Researcher: The target is immunity protein 51 of a polymorphic toxin system from Stackebrandtia.

Target sequence: MTDTSQNKGFTHVKMVTGGHGSSIILSAGGPADAHLAGVFAEFGLEGSGYDWQSAVAGRLALDGTGVPDGVAFDSEAGMFCAYGSDTSGLLRIGAVVEGRLADAESLRAALTEVREKDLWAD

Starting nanobody: QVQLVEYGGGSVQAGGYLRLSCVASGSTISVYNNGWYRQAPGKERELVASIRRSGRTNYADSVKGRFTISRDNAKNTVYLQMNSLKPEDTAVYYCAAVDVTTNYKTYWGQGTQVTVSS

Predicted complex (target, then binder):
């Protein structure tokens, strides 16, 4: 694999860079997150892009941080999306998504925090 | 930026009722997740009730069945109907709006006092 995005630790998350900033994207409900469907279902969720956005918000809350200042969300049912001008903030968001993809228990903890703090995206 | 102002607080006997209003200006209230929080002296602020952009509601266990959150988009207002009030409901009640579509910034009202006498 020679894709330069691999140097950022991303296996499934995509980073797209344009003239107005960058985006972090994960296609929801596909091969990358299929193994997590059961975790989302524990919370009555389908695992949509909105549900991934909720999970990211929950993890940031657990970490004691907020959404990075130069980052906003633009998720939809089939796709998680964070975008903005703050490249280092976006790399952190990408790492948060990859961490939940790799660890079902950490996803469960993030969604528990969402439930506690009412951080649902949709 | 959205600004929020709470109305409807006051003193009431146990078993009574109050209705709080949270009037928004500067932005449309329905683009946010909305909530009512309360803080009693010496305690941390806690979520009482929330209503999502979708209209889905959530309640703290201590108020389920007694309190109802609702939103009137035409009046840009979120309500909290509080029935069967108890002395332990005594607190300052705060309205909140959370921008879940962009940056999760939370906007707060100034608070309104609710006092329930036994």
């Amino acid at each position: 694999m020679t894709d330069t995005s691999q140097n950022k630790g991303f296996t499934h998350v995509k980073m797209v860079t344009g003239g107005h900033g960058s985006s972090i994207i994960l296609s929801a409900g596909g091969p990358a997150d299929a193994h997590l469907a059961g975790v989302f279902a524990e919370f009555g969720l389908e695992g949509s892009g909105y549900d991934w956005q909720s999970a990211v918000a929950g993890r940031l809350a657990l970490d004691g941080t907020g959404v990075p200042d130069g980052v906003a969300f633009d998720s939809e049912a089939g796709m998680f999306c964070a975008y903005g001008s703050d490249t280092s903030g976006l790399l952190r968001i990408g790492a948060v998504v990859e961490g939940r993809l790799a660890d079902a228990e950490s996803l469960r903890a993030a969604l528990t925090e969402v439930r506690e703090k009412d951080l649902w995206a949709d | 930026q959205v600004q929020l102002v709470e109305y409807g607080g006051g003193s009431v006997q146990a078993g009574g009722y109050l209705r709080l209003s949270c009037v928004a200006s500067g932005s449309t209230i329905s683009v946010y997740n909305n909530g009512w929080y309360r803080q009693a002296p010496g305690k941390e602020r806690e979520l009482v009730a929330s209503i999502r952009r979708s209209g889905r509601t959530n309640y703290a266990d201590s108020v389920k069945g007694r309190f109802t959150i609702s939103r009137d988009n035409a009046k840009n207002t979120v309500y909290l109907q509080m029935n069967s009030l108890k002395p332990e409901d005594t607190a300052v009640y705060y309205c909140a709006a959370v921008d879940v579509t962009t940056n999760y910034k939370t906007y707060w009202g100034q608070g309104t006092q609710v006092t329930v006498s036994s």

Modeller: Every structure and effect on binding described here is computed, not measured.

Researcher: Would S to F at binder position 50 be a gain or a loss for binding?

Modeller: A predicted loss. In CDR2, S50 hydrogen-bonds to target D118. Phenylalanine cannot make that bond and may crowd the site, though the variant has no reliable pose to confirm it.

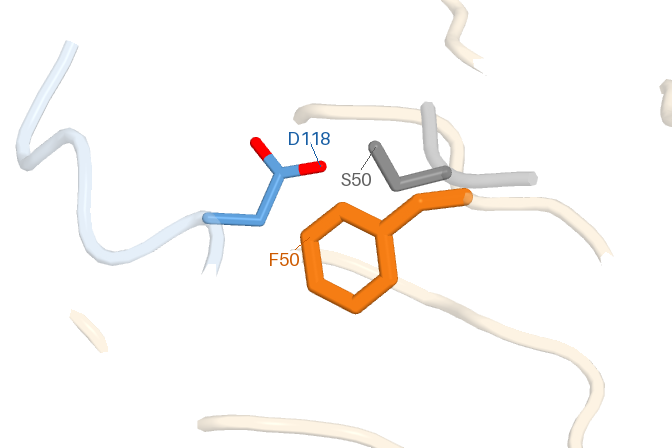
S to F at position 50, with the old side chain gray, the new one orange and target D118 blue. Each close-up shows one of several predicted models, with close polar atoms joined by dashes; the discussion ignores those that don't recur across predictions.

Researcher: How does Y to T at position 104 compare with the incumbent?

Modeller: It is predicted to bind more weakly. Y104, in CDR3, rests against target A57, V67, F73 and L119 and hydrogen-bonds to the L119 backbone. The new pose is uncertain, but threonine is probably too short to span this hydrophobic patch.

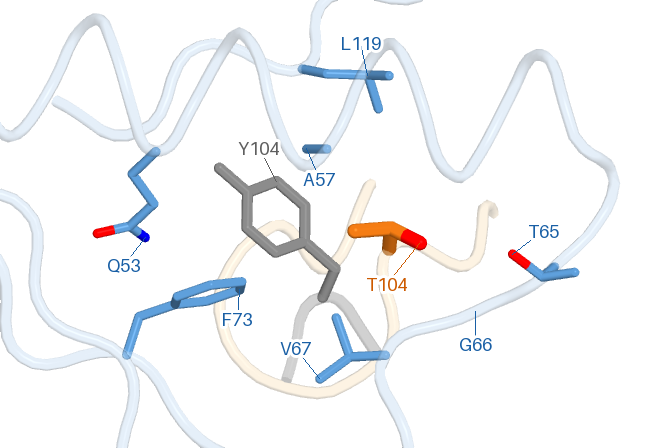
Y to T at position 104, with target A57, V67, F73 and L119.

Researcher: What happens if we go with V to Y at position 100?

Modeller: Predicted binding is roughly unchanged, so V100 stays. Both residues touch target A121 and bond through their backbone to target Q53. Tyrosine also reaches target L119 and W120 and bonds to the D118 backbone, while binder R52 gains packing against target D122. These extra contacts bring no clear benefit.

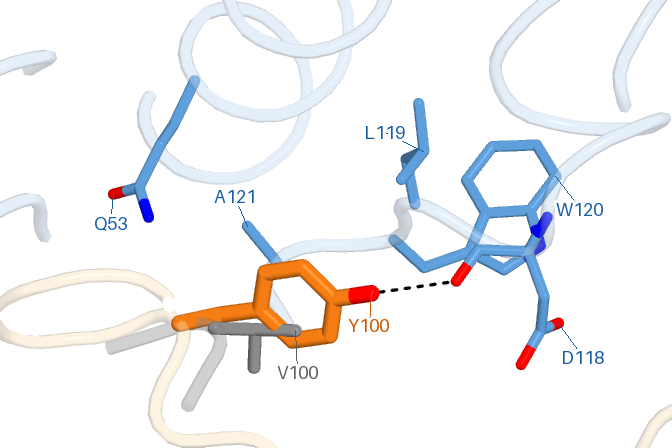
V to Y at position 100, with target Q53 and D118 through A121.

Researcher: Is Y to S at position 104 an upgrade?

Modeller: No, a predicted downgrade, without a dependable pose. Like threonine, serine keeps a hydroxyl but lacks the ring, suggesting that a small polar group cannot replace tyrosine's reach and packing.

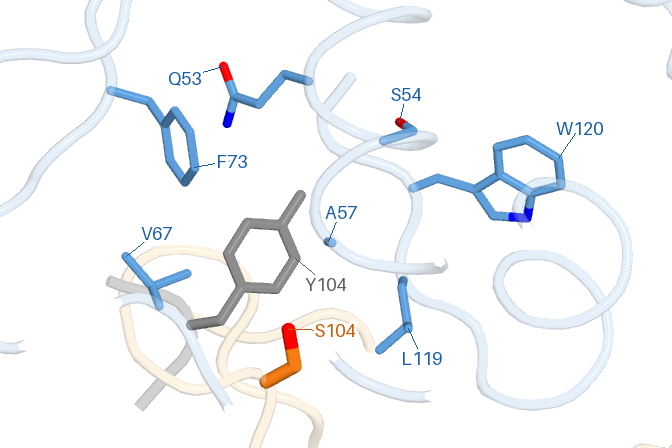
Y to S at position 104, with target A57, V67, F73 and L119.

Researcher: Were the binder to carry S to T at position 50, R to P at 53, S to G at 54 and T to K at 102, how would it fare?

Modeller: It is expected to fare worse, and its placement is unclear. In the incumbent, S50 bonds to target D118 and R53 to the target's A121 backbone, while S54 and T102 only graze the surface. Proline and glycine might disturb CDR2, but this trial isolates no mutation.

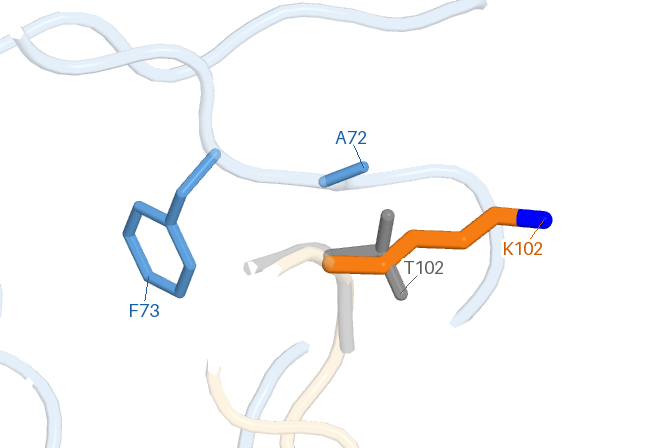
T to K at position 102, with target A72 and F73.

Researcher: Would T to V at position 102 be a gain or a loss?

Modeller: A predicted gain, making this the incumbent. T102 brushes target V67, V71, A72 and F73, and valine brushes only V71 and A72. A nonpolar side chain may suit those neighbours better. Binder R52 also gains packing against target D122, but that occurs with Y100 too, so the contacts explain little.

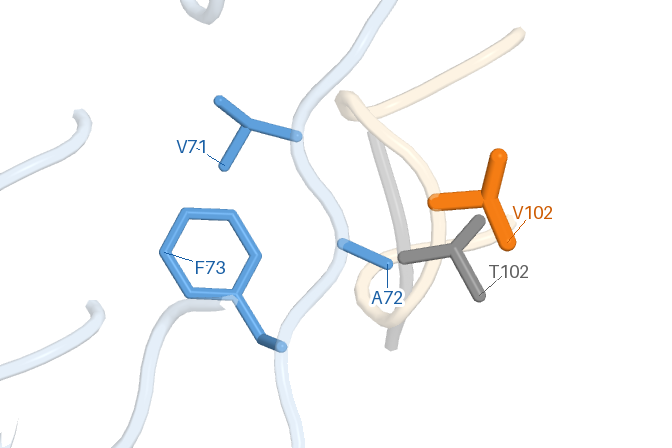
T to V at position 102, with target V71, A72 and F73.

Researcher: Describe how R to I at position 52 compares with the new incumbent.

Modeller: Modelled binding is far weaker. R52 lies against target W120 and D122, forming a salt bridge with the latter. Isoleucine keeps only W120, and binder framework residue L47 loses target D118. A long, positive side chain appears valuable at the target's acidic end.

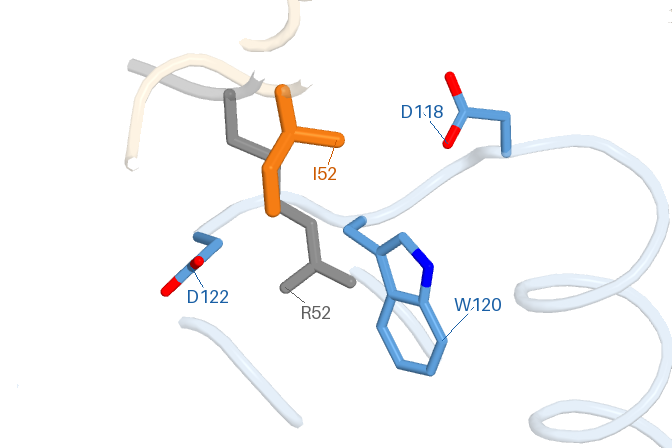
R to I at position 52, with target D118, W120 and D122.

Researcher: What happens with R to H at position 53?

Modeller: Predicted binding gets weaker. Histidine keeps the bond to the target's A121 backbone, but the pose shifts. Binder L47 and S50 lose target D118, and R52 trades packing on target D122 for a bond to its backbone. New contacts from binder N33 to target D118 and binder V100 to target L119 apparently do not compensate.

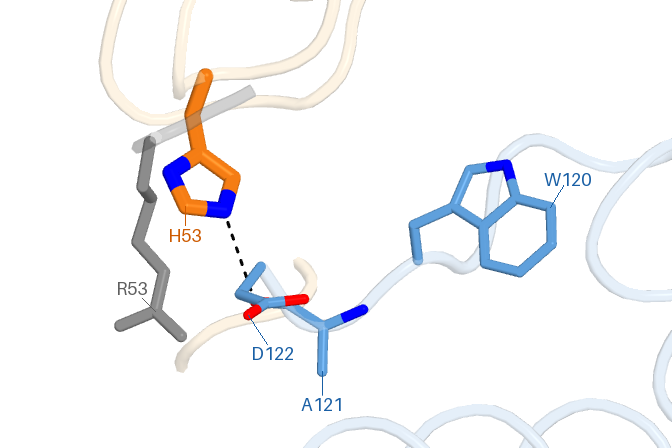
R to H at position 53, with target W120, A121 and D122.

Researcher: Is D to S at position 99 an upgrade?

Modeller: No, a large predicted downgrade, with no trustworthy pose. D99 makes no stable contact with the target, so contacts don't explain this. It may help shape CDR3.

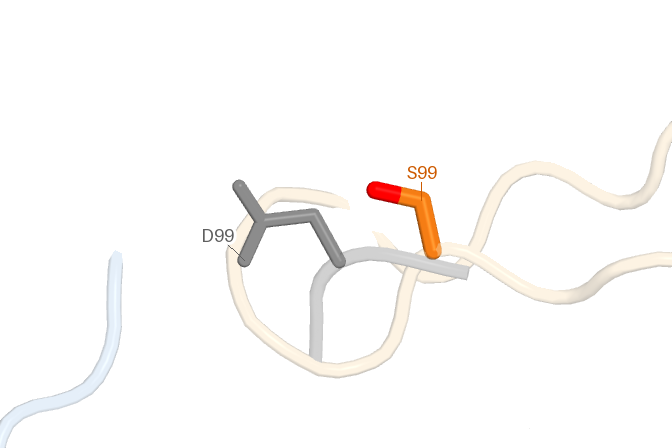
D to S at position 99, with no target residue close enough to draw.

Researcher: How would the binder fare with Y to H at position 104?

Modeller: Worse than the incumbent, by prediction. Histidine keeps the packing and hydrogen bond with target L119 but loses A57 and F73, while binder N103 gains a bond to the target's V67 backbone. The smaller, more polar ring probably covers the patch less well.

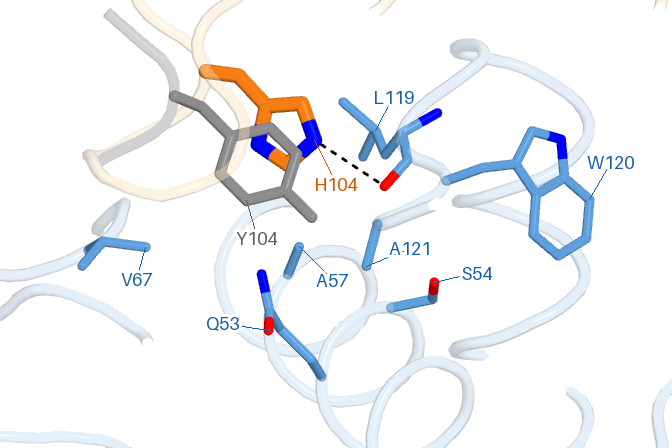
Y to H at position 104, with target A57, V67 and L119.

Researcher: Take S to G at position 50, R to K at 52, T to Y at 101 and Y to L at 104. Gain or loss?

Modeller: A large predicted loss. The replaced residues hold, respectively, target D118, W120 and D122, the F73 backbone, and the hydrophobic patch around L119. With all of them changed and no reliable pose, blame cannot be assigned.

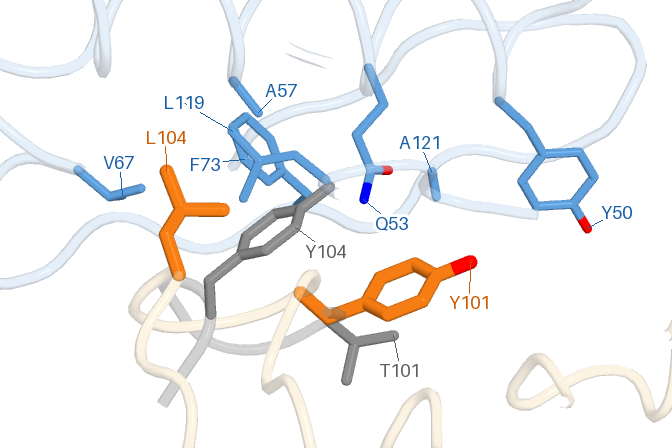
Y to L at position 104 and T to Y at 101, with target Q53, A57, F73 and L119.

Researcher: How does S to W at position 50, with R to Q at 53, T to L at 101 and Y to L at 104, compare?

Modeller: It is predicted to bind more weakly, in a shifted pose. W50 leans on target D118 instead of hydrogen-bonding, binder Q53 loses target A121, and L101 loses the backbone bond to target F73. L104 meets target A57, L60, A61, G66 and L119, but no longer F73. The new packing may not repay the lost hydrogen bonds.

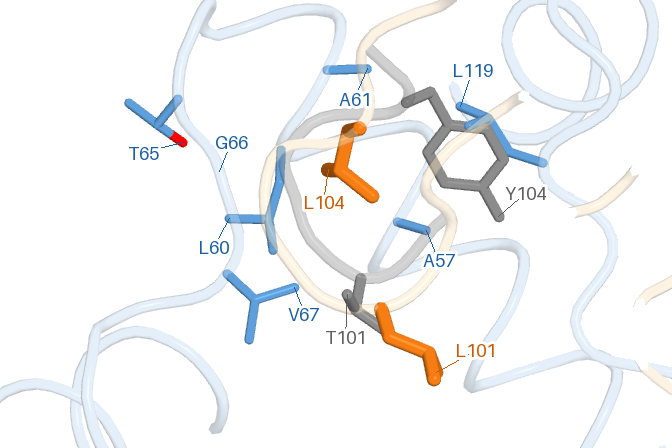
Y to L at position 104 and T to L at 101, with the old binder laid onto the new pose, beside target A57, L60, A61 and L119.

Researcher: What happens with N to I at position 33, R to T at 53, S to D at 54 and T to L at 101?

Modeller: Computed binding gets far weaker, and the pose is unresolved. N33 in CDR1, R53 and T101 normally bond to the target backbone at W120, A121 and F73. Those bonds may suffer, and binder D54 might repel nearby target D122, but the effects cannot be separated.

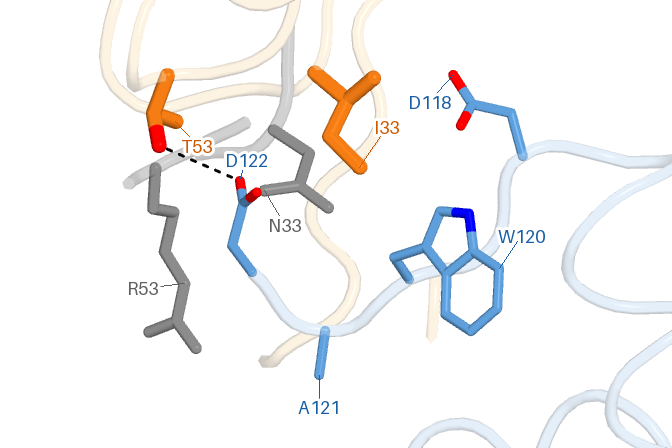
N to I at position 33 and R to T at 53, with target W120, A121 and D122.

Researcher: Is T to D at position 101 an upgrade?

Modeller: Yes, a predicted upgrade, and it joins V102 in the incumbent. Aspartate keeps the backbone-to-backbone bond with target F73, packs against that residue and adds a hydrogen bond to target Q53. Its carboxylate is a good partner for a glutamine amide, which plausibly outweighs binder Y104 losing touch with F73.

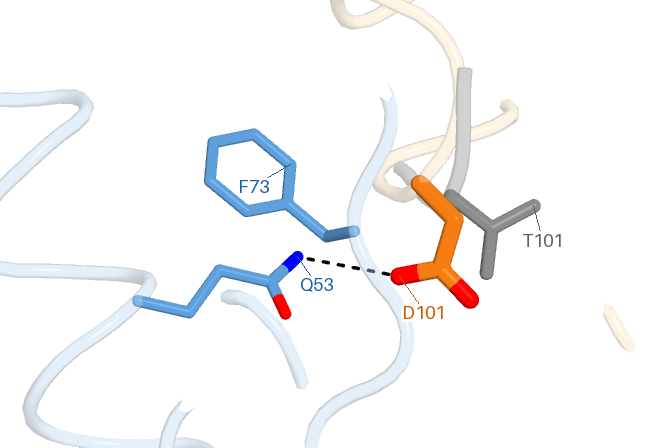
T to D at position 101, with target Q53 and F73.

Researcher: Were it to carry R to G at position 56, D to L at 101, N to S at 103 and Y to F at 104, how would it fare?

Modeller: It is expected to fare far worse. The pose shifts, G56 loses the bond to the target's G44 backbone, and S103 only skims target V67. L101 loses target F73 and bonds to Q53 only through its backbone. F104 covers the hydrophobic patch but cannot bond to target L119 as tyrosine does. Any of these could contribute.

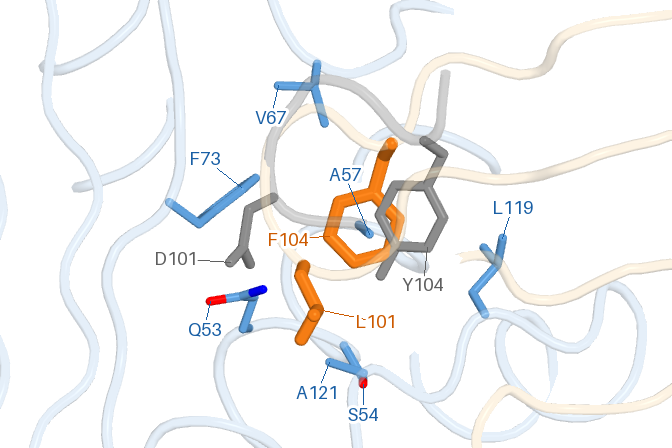
Y to F at position 104 and D to L at 101, with target Q53, A57, F73 and L119.

Researcher: Would T to S at position 28, V to L at 98, V to H at 102 and K to Y at 105 be a gain or a loss?

Modeller: A predicted gain, and all four are carried forward. None of the old residues steadily contacts the target. Now L98 grazes target D118 and H102 grazes target A72 and Y83, while S28 and Y105 make no lasting contact. Binder Y104 regains target F73 but loses its bond to L119, and binder N103 leaves target V67. These changes neither clearly explain the gain nor single out a mutation.

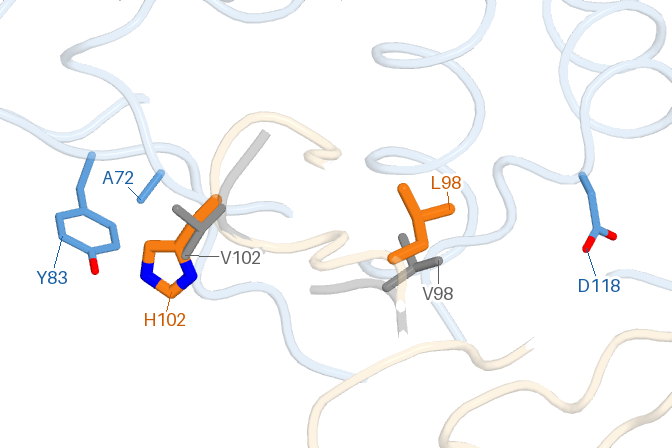
V to H at position 102 and V to L at 98, with target A72, Y83 and D118.

Researcher: Describe how D to S at position 99 compares with this incumbent.

Modeller: It is predicted to bind more weakly. Neither residue steadily touches the target, yet binder R53 loses its packing on target D122, as does binder D101 on target F73. That fits an indirect, structural role for D99.

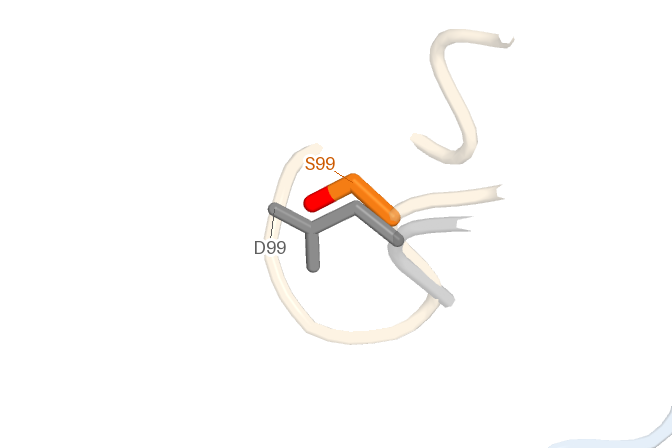
D to S at position 99, with no target residue near enough to show.

Researcher: Which design is best overall?

Modeller: The one carrying S28, L98, D101, H102 and Y105. It is predicted to bind far better than the start, with a confidently modelled interface.

Its sequence: QVQLVEYGGGSVQAGGYLRLSCVASGSSISVYNNGWYRQAPGKERELVASIRRSGRTNYADSVKGRFTISRDNAKNTVYLQMNSLKPEDTAVYYCAALDVDHNYYTYWGQGTQVTVSS

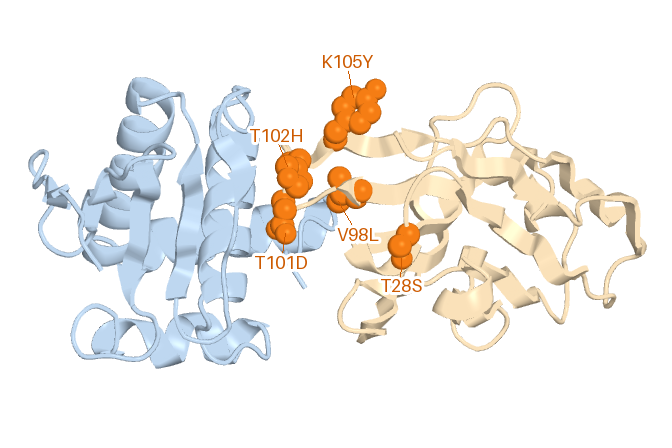
The final complex, with the target pale blue, the binder pale orange and side chains that differ from the start as orange spheres.

Researcher: What does this target want from a binder?

Modeller: The predictions favor a grip on two areas. Along the target's acidic end, D118 to D122, they favor a small hydrogen-bonding serine at binder position 50 and long, positive arginines at 52 and 53, supported by binder N33, L47 and S54. Around target Q53, A57, V67, F73 and L119, they favor a hydrogen-bond-accepting aspartate at 101 and a large tyrosine ring at 104. Position 100 bonds through its backbone and accepts valine or tyrosine.

They argue against smaller side chains at 104, bulky aromatics at 50, isoleucine at 52 and histidine at 53. They also favor keeping D99, even though it makes no steady contact with the target.